Biochemist: The starting design is this nanobody: QVQLQESGGGLVQAGGSLRLSCTTSGRTFELYIMSWFRQAPGEEREFVGAISRNGRIAYYADSVKGRFTISRDNAKNTFYLQMNSLKTEDTAVYYCAAIDKESRSYSLLPPDYWGQGTQVTVSS

Its target is a DUF982 domain-containing protein: MNTPWTKPVVISIGDPPVETAIETTQGAAWAMIEDWPVEDGTALDRALTVCAAVDAGKSKPEDARKAFVEAAKEAHILVRA

Backbone model:
Amino acid sequence: MNTPWTKPVVISIGDPPVETAIETTQGAAWAMIEDWPVEDGTALDRALTVCAAVDAGKSKPEDARKAFVEAAKEAHILVRA
Amino acid sequence: QVQLQESGGGLVQAGGSLRLSCTTSGRTFELYIMSWFRQAPGEEREFVGAISRNGRIAYYADSVKGRFTISRDNAKNTFYLQMNSLKTEDTAVYYCAAIDKESRSYSLLPPDYWGQGTQVTVSS
Repeated sequence: MNTPWTKPVVISIGDPPVETAIETTQGAAWAMIEDWPVEDGTALDRALTVCAAVDAGKSKPEDARKAFVEAAKEAHILVRA
Repeated sequence: QVQLQESGGGLVQAGGSLRLSCTTSGRTFELYIMSWFRQAPGEEREFVGAISRNGRIAYYADSVKGRFTISRDNAKNTFYLQMNSLKTEDTAVYYCAAIDKESRSYSLLPPDYWGQGTQVTVSS
């Protein structure tokens, strides 16, 4: 099941940009596929892959959080982690 | 409330290609994040990939990345899975699934609606 991360990741997304707290692997995946400011990137691709692995029970939610932080850095939208 | 129908399954040799289609009934197809899942005999259902509502971004399970491509055509209410370089391990029933964004904030699982499934068998 989609367990909340112990520490949220805050990103700035949308038009206009709004600070948004992401607390789960599923939330991160949705933000990356629906509201991401860029359509490609090495960190974006890895984060989506790790999110899928967590959904499949093959990785821990914290692994997705770490990958998501790197994707947010790559996209220049990380507010706080 | 929405019905999903997969087609295009069948028998294919390893190394071959196959394209699955999923059609929806109704005018609200563009409101759904669409996804593919699969289930091999004796296994739990496995995420394959998903695509955004506008079709711009897709993401994939590690096991199929680089070999499978997801796309959608909102004008035709159709969602696709192109499977290349098929392996015997890809043998499974493939399910189309839909997530209604209007009912959720940043949640992809579990999907709200499921198709009946289509069998893909990859022979060596």

How does it sit?

Structural biologist: It has no reliable placement on the target. All structures and binding outcomes here are predictions from a modeled interface, not measurements. Numbering runs sequentially along each chain, without an antibody scheme.

Biochemist: What does Ser107Leu do in the binder's CDR3?

Structural biologist: Without a pose, Ser107 has no assignable contacts. The variant outperforms the start in silico and becomes the working design. Leu107 grazes target Gln26 and Gly27, perhaps offering a small foothold.

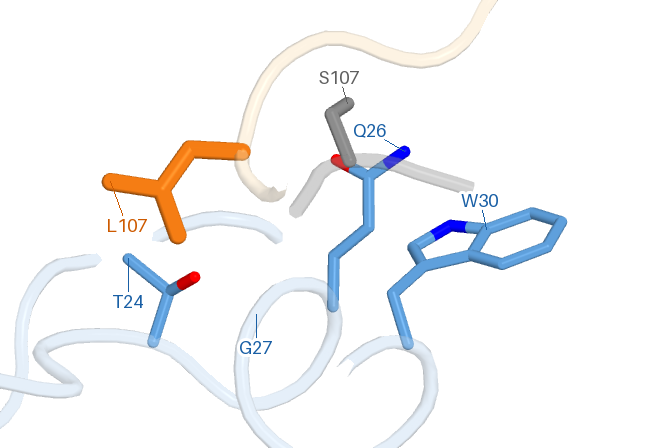
Ser107Leu is shown with the old side chain gray, the new orange, and target Thr24, Gln26, Gly27 and Trp30 blue. Throughout, dashed lines are the polar contacts of just the one model drawn; the text goes by what most predictions agree on, which may be fewer bonds.

Biochemist: And Arg56Lys, Tyr106Pro and Leu107Asn together?

Structural biologist: Arg56 in CDR2 forms a salt bridge with target Glu39, Tyr106 rests against target Thr20 and Glu34, and Leu107 has those glancing contacts. Computed binding goes up, so all three stay. Lys56 preserves the charge pair, while Pro106 and Asn107 lack stable partners, leaving the gain unexplained.

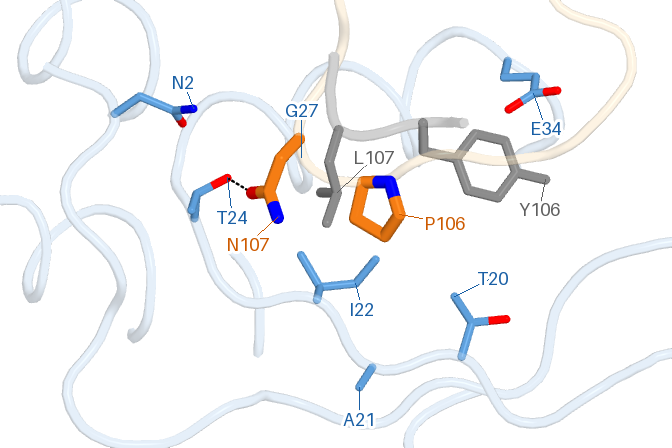
Tyr106Pro and Leu107Asn appear with target Thr20, Gly27 and Glu34.

Biochemist: What about Asn54Tyr with Tyr59Val, in CDR2?

Structural biologist: Asn54 brushes target Glu39, and Tyr59 lies against the target's helical residues Ala29, Leu48, Cys51 and Ala52. The variant is far inferior by the score and is dropped. No dependable pose emerges. Valine may be too small for that nonpolar patch, though neither mutation is tested alone.

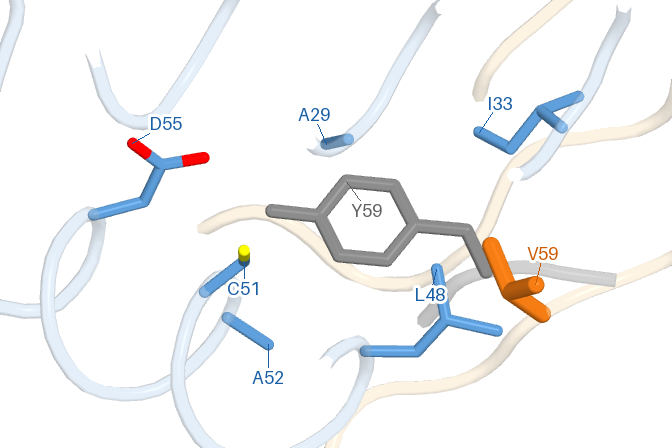
Tyr59Val is shown with target Ala29, Leu48, Cys51 and Ala52.

Biochemist: How do Ser52Leu and Ile99Phe fare?

Structural biologist: Ser52 in CDR2 just reaches target Ile33, while Ile99 in CDR3 leans on target Trp30. Predicted affinity is much lower, and neither is kept. The placement becomes uncertain, possibly because larger side chains crowd the interface.

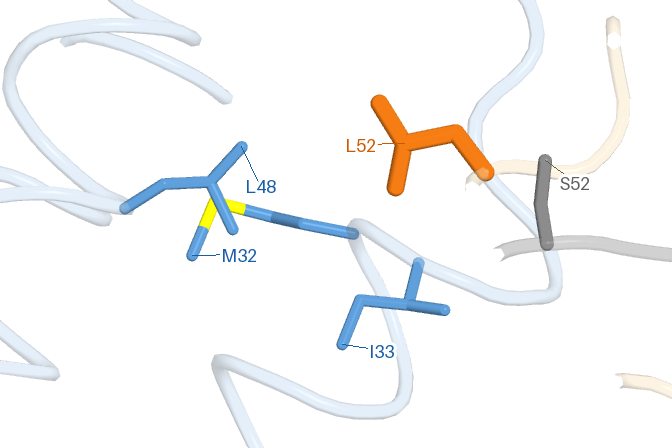
Ser52Leu appears beside target Met32, Ile33 and Leu48.

Biochemist: What follows from Ile33Phe, Lys101Leu and Asn107Leu?

Structural biologist: The binder's Ile33, in CDR1, meets target Trp30 and Glu34. Lys101 in CDR3 skims that glutamate, and Asn107 has no regular partner. Computed binding goes down sharply, so the working design stands. There is no trustworthy pose; phenylalanine may fit poorly, but its effect isn't isolated.

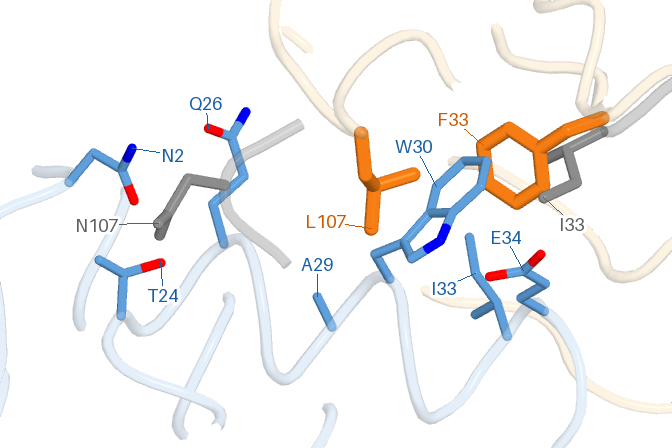
Asn107Leu and Ile33Phe are laid onto the earlier pose, near target Gln26, Trp30 and Glu34.

Biochemist: And Pro106Gln alone?

Structural biologist: Pro106 makes no lasting target contact. The variant underperforms in silico, so proline stays. Gln106 brushes target Gly27 and Trp30, and binder Arg53 gains a salt bridge to target Glu34, but binder Asp62 leaves target Ala52. Gains at one edge may cost contact at another.

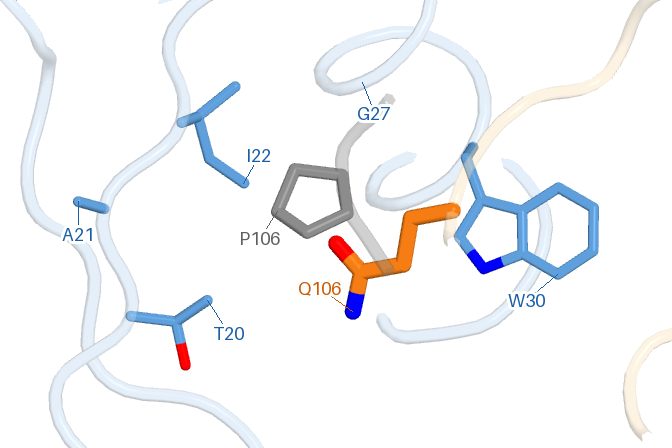
Pro106Gln is drawn with target Gly27 and Trp30.

Biochemist: What happens with Glu30Ser in CDR1 and Ile51Leu in CDR2?

Structural biologist: Neither original residue consistently touches the target. Predicted affinity is higher, and both carry forward. Ser30 remains unengaged, Leu51 grazes target Ile33, and binder Arg53 gains a hydrogen bond to the backbone of target Glu34. The benefit may come indirectly, through loop positioning.

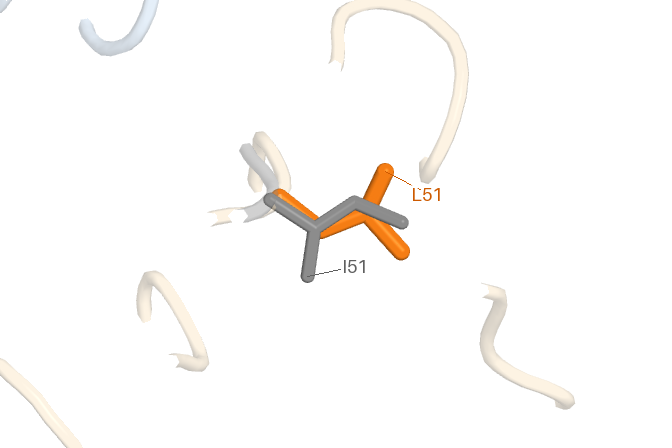
Ile51Leu is shown with no target residue close enough to draw.

Biochemist: How about Asn54Ser, Pro106Gly and Leu109Tyr?

Structural biologist: Asn54 only skims target Glu39, and the two CDR3 residues lack steady partners. This variant is superior by the score and becomes the working design. Ser54 hydrogen-bonds to target Glu39, Gly106 brushes target Trp30, and Tyr109 has no persistent contact. Binder Tyr59 also gains a hydrogen bond to target Asp55. These hydroxyl interactions plausibly help, though no single mutation can take credit.

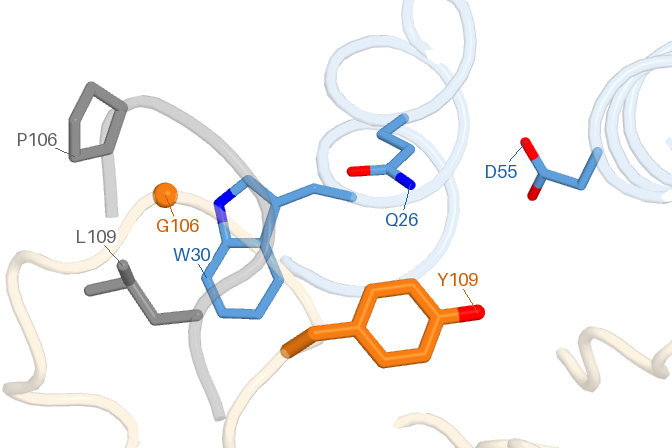
Pro106Gly and Leu109Tyr appear near target Gln26, Trp30 and Asp55, with the old binder laid onto the new pose.

Biochemist: What of Lys56Tyr, Tyr59Leu and Leu108Val?

Structural biologist: Lys56 pairs with target Glu39, Tyr59 covers the nonpolar patch, and Leu108 in CDR3 contacts target Ala29 and Trp30. The variant underperforms badly in silico and is discarded. It finds no convincing pose, perhaps because it removes a positive charge and shrinks two packing residues.

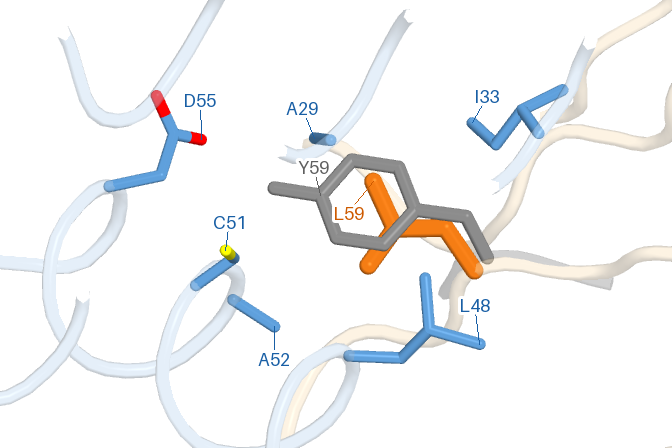
Tyr59Leu is shown with target Ala29, Ile33, Leu48 and Asp55.

Biochemist: And the reversion Leu51Ile?

Structural biologist: Leu51 now has no sustained target contact. Computed binding goes down steeply, so leucine remains. Ile51 has no partner either, while binder Asp62 loses target Ala52 and Ala56. Branching next to the backbone may alter how CDR2 sits, but direct contacts don't explain the drop.

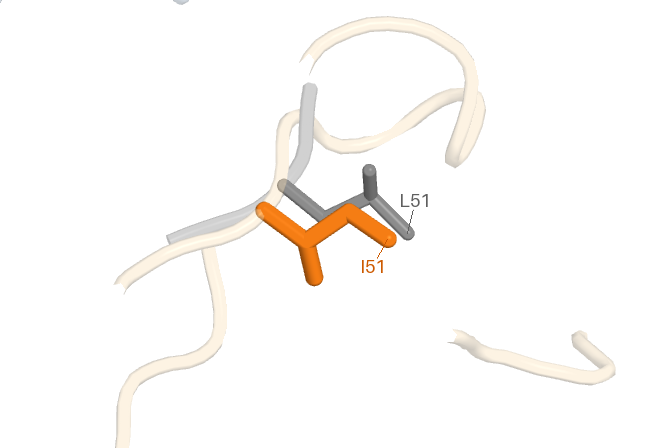
Leu51Ile appears without any target residue in drawing range.

Biochemist: What does Asn107Val do?

Structural biologist: In the working design, Asn107 hydrogen-bonds to target Gln26. Predicted affinity is far lower, and asparagine is retained. Val107 meets target Gln26, Ala29 and Trp30, its backbone bonding to target Asp55, but the pose shifts and binder Lys56 loses its salt bridge. The new packing seems to come at the expense of CDR2.

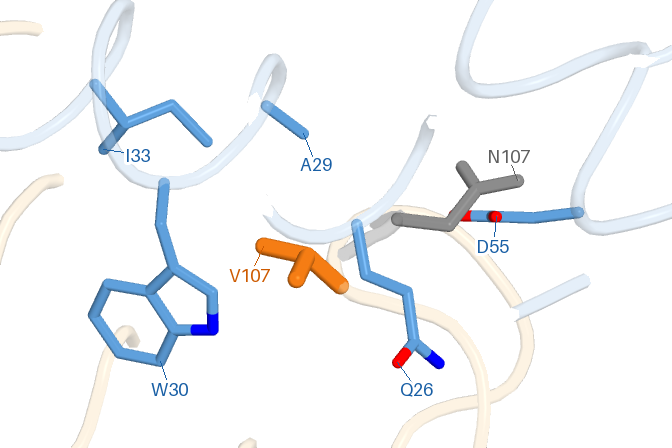
Asn107Val is drawn near target Gln26, Ala29, Trp30 and Asp55, with the old binder laid onto the new pose.

Biochemist: How do Lys101Ser and Pro110Asp fare in CDR3?

Structural biologist: Neither old residue holds a target contact here. Computed binding goes up, and both join the working design. The replacements also lack partners, while binder Tyr59 switches its hydrogen bond from target Asp55 to the backbone of target Ala52. The contacts offer no clear cause.

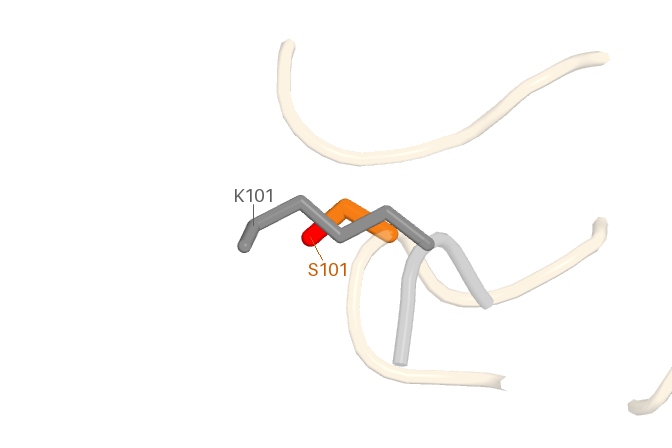
Lys101Ser is shown with no target residue near enough to include.

Biochemist: And Ile33Tyr?

Structural biologist: Binder Ile33 nestles against target Trp30, Ile33 and Glu34. The variant is inferior by the score and is set aside. Tyrosine keeps those neighbors and hydrogen-bonds to the backbone of target Glu34, while binder Arg53 loses its own bond there. The two may compete.

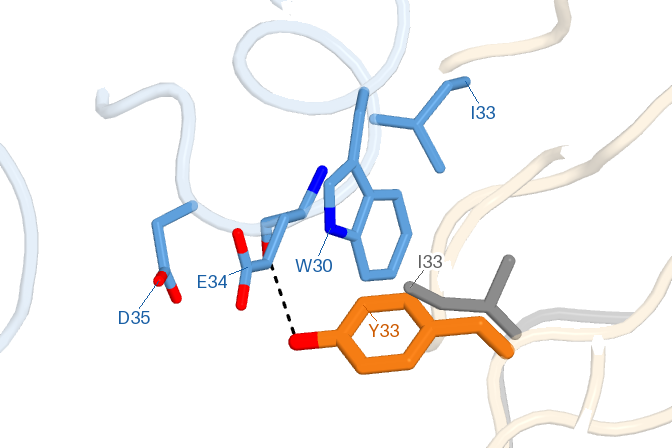
Ile33Tyr appears with target Trp30, Ile33, Glu34 and Asp35.

Biochemist: What about Arg53Phe, Ser54Arg and Tyr59Arg?

Structural biologist: Arg53 bonds to the target's Glu34 backbone and pairs with its Asp35, Ser54 bonds to target Glu39, and Tyr59 spans the nonpolar patch. Predicted affinity is much lower, so none is adopted. No reliable pose remains. Removing a salt bridge and putting charge against a hydrophobic surface could both hurt.

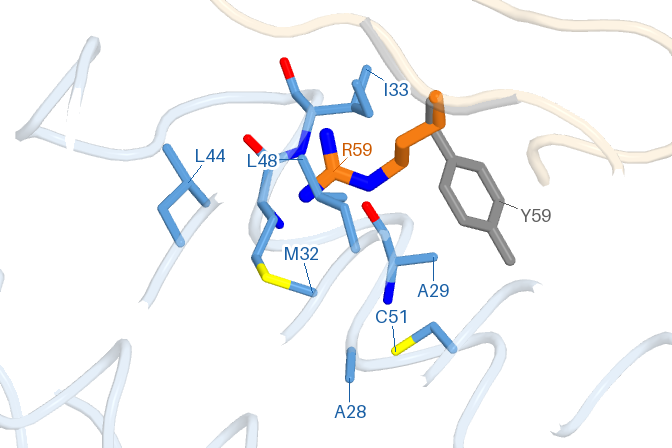
Tyr59Arg is laid onto the earlier pose, beside target Ala29, Ile33, Leu48 and Cys51.

Biochemist: What comes of Lys56Arg, Gly106Asp and Tyr109Leu?

Structural biologist: Lys56 pairs with target Glu39, and Gly106 grazes target Trp30. Tyr109 by now rests on target Gln26 and hydrogen-bonds to target Asp55. The variant greatly underperforms in silico, leaving the working design unchanged. Arg56 keeps the bridge and Asp106 presses on target Trp30, but Leu109 merely brushes target Gln26, and binder Arg53 loses its bridge to target Asp35. Losing that pairing and the tyrosine hydroxyl may contribute.

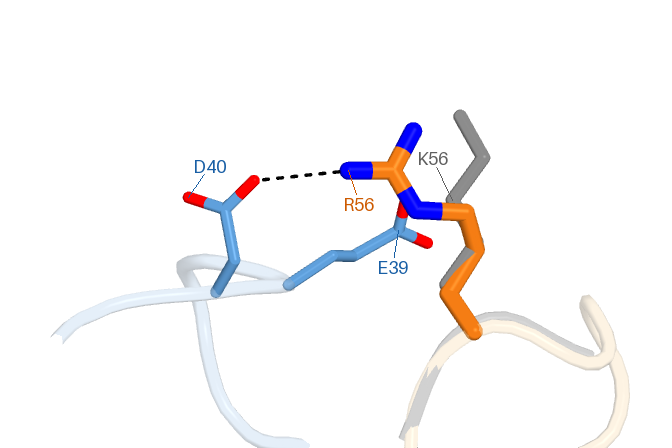
Lys56Arg is drawn with target Glu39 and Asp40.

Biochemist: And Ser54Ile, Lys56Arg and Tyr59Ile?

Structural biologist: Ser54 and Lys56 both engage target Glu39, while Tyr59 covers its patch and bonds to the target's Ala52 backbone. Computed binding goes down a long way, and the mutations are dropped. In a shifted pose, Arg56 retains the bridge, Ile54 has no stable partner, and Ile59 reaches only target Ile33 and Leu48. Reduced coverage and missing hydroxyls are likely costs.

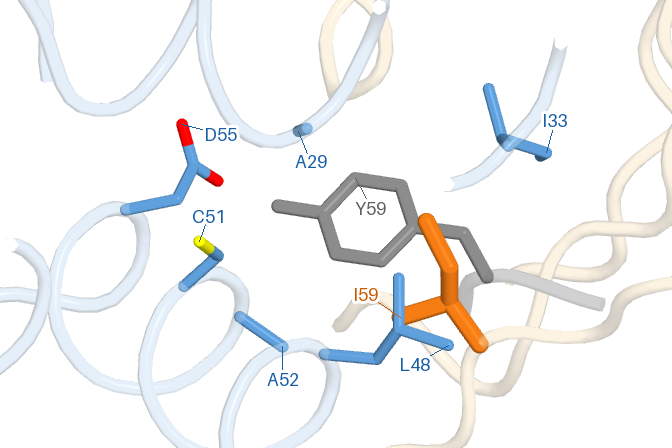
Tyr59Ile appears with target Ile33, Leu48, Cys51 and Ala52.

Biochemist: Which design is best overall?

Structural biologist: The one carrying Glu30Ser, Ile51Leu, Asn54Ser, Arg56Lys, Lys101Ser, Tyr106Gly, Ser107Asn, Leu109Tyr and Pro110Asp. It far outperforms the start in silico and has a confidently modeled interface. Its sequence is: QVQLQESGGGLVQAGGSLRLSCTTSGRTFSLYIMSWFRQAPGEEREFVGALSRSGKIAYYADSVKGRFTISRDNAKNTFYLQMNSLKTEDTAVYYCAAIDSESRSGNLYDPDYWGQGTQVTVSS

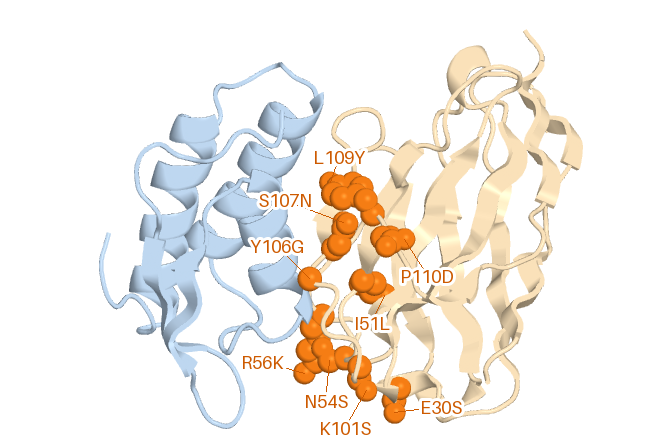
The whole final complex shows the target pale blue, the binder pale orange, and side chains that differ from the start as orange spheres.

Biochemist: So what does this target want from a binder?

Structural biologist: The predictions favor a hydrophobic center with polar edges. Binder Tyr59 spreads its ring over the target's helices, while binder Ile33, Ile99 and Leu108 set aliphatic side chains against target Trp30, and binder Ile57 meets target Ile33 and Leu44.

Around them, the target's acidic Glu34, Asp35 and Glu39 pair with binder Arg104, Arg53 and Lys56, with a small hydroxyl from Ser54 alongside. Binder Tyr109 bonds to target Asp55, and framework Asp62 pairs with target Lys58.

Single mutations favor leucine over isoleucine at binder position 51, asparagine over valine at 107, and isoleucine over tyrosine at 33. Every variant replacing Tyr59 has much lower predicted affinity, although each carries other mutations too. The predictions therefore favor keeping that ring, and avoiding new contacts that displace the CDR2 salt bridges and hydrogen bonds.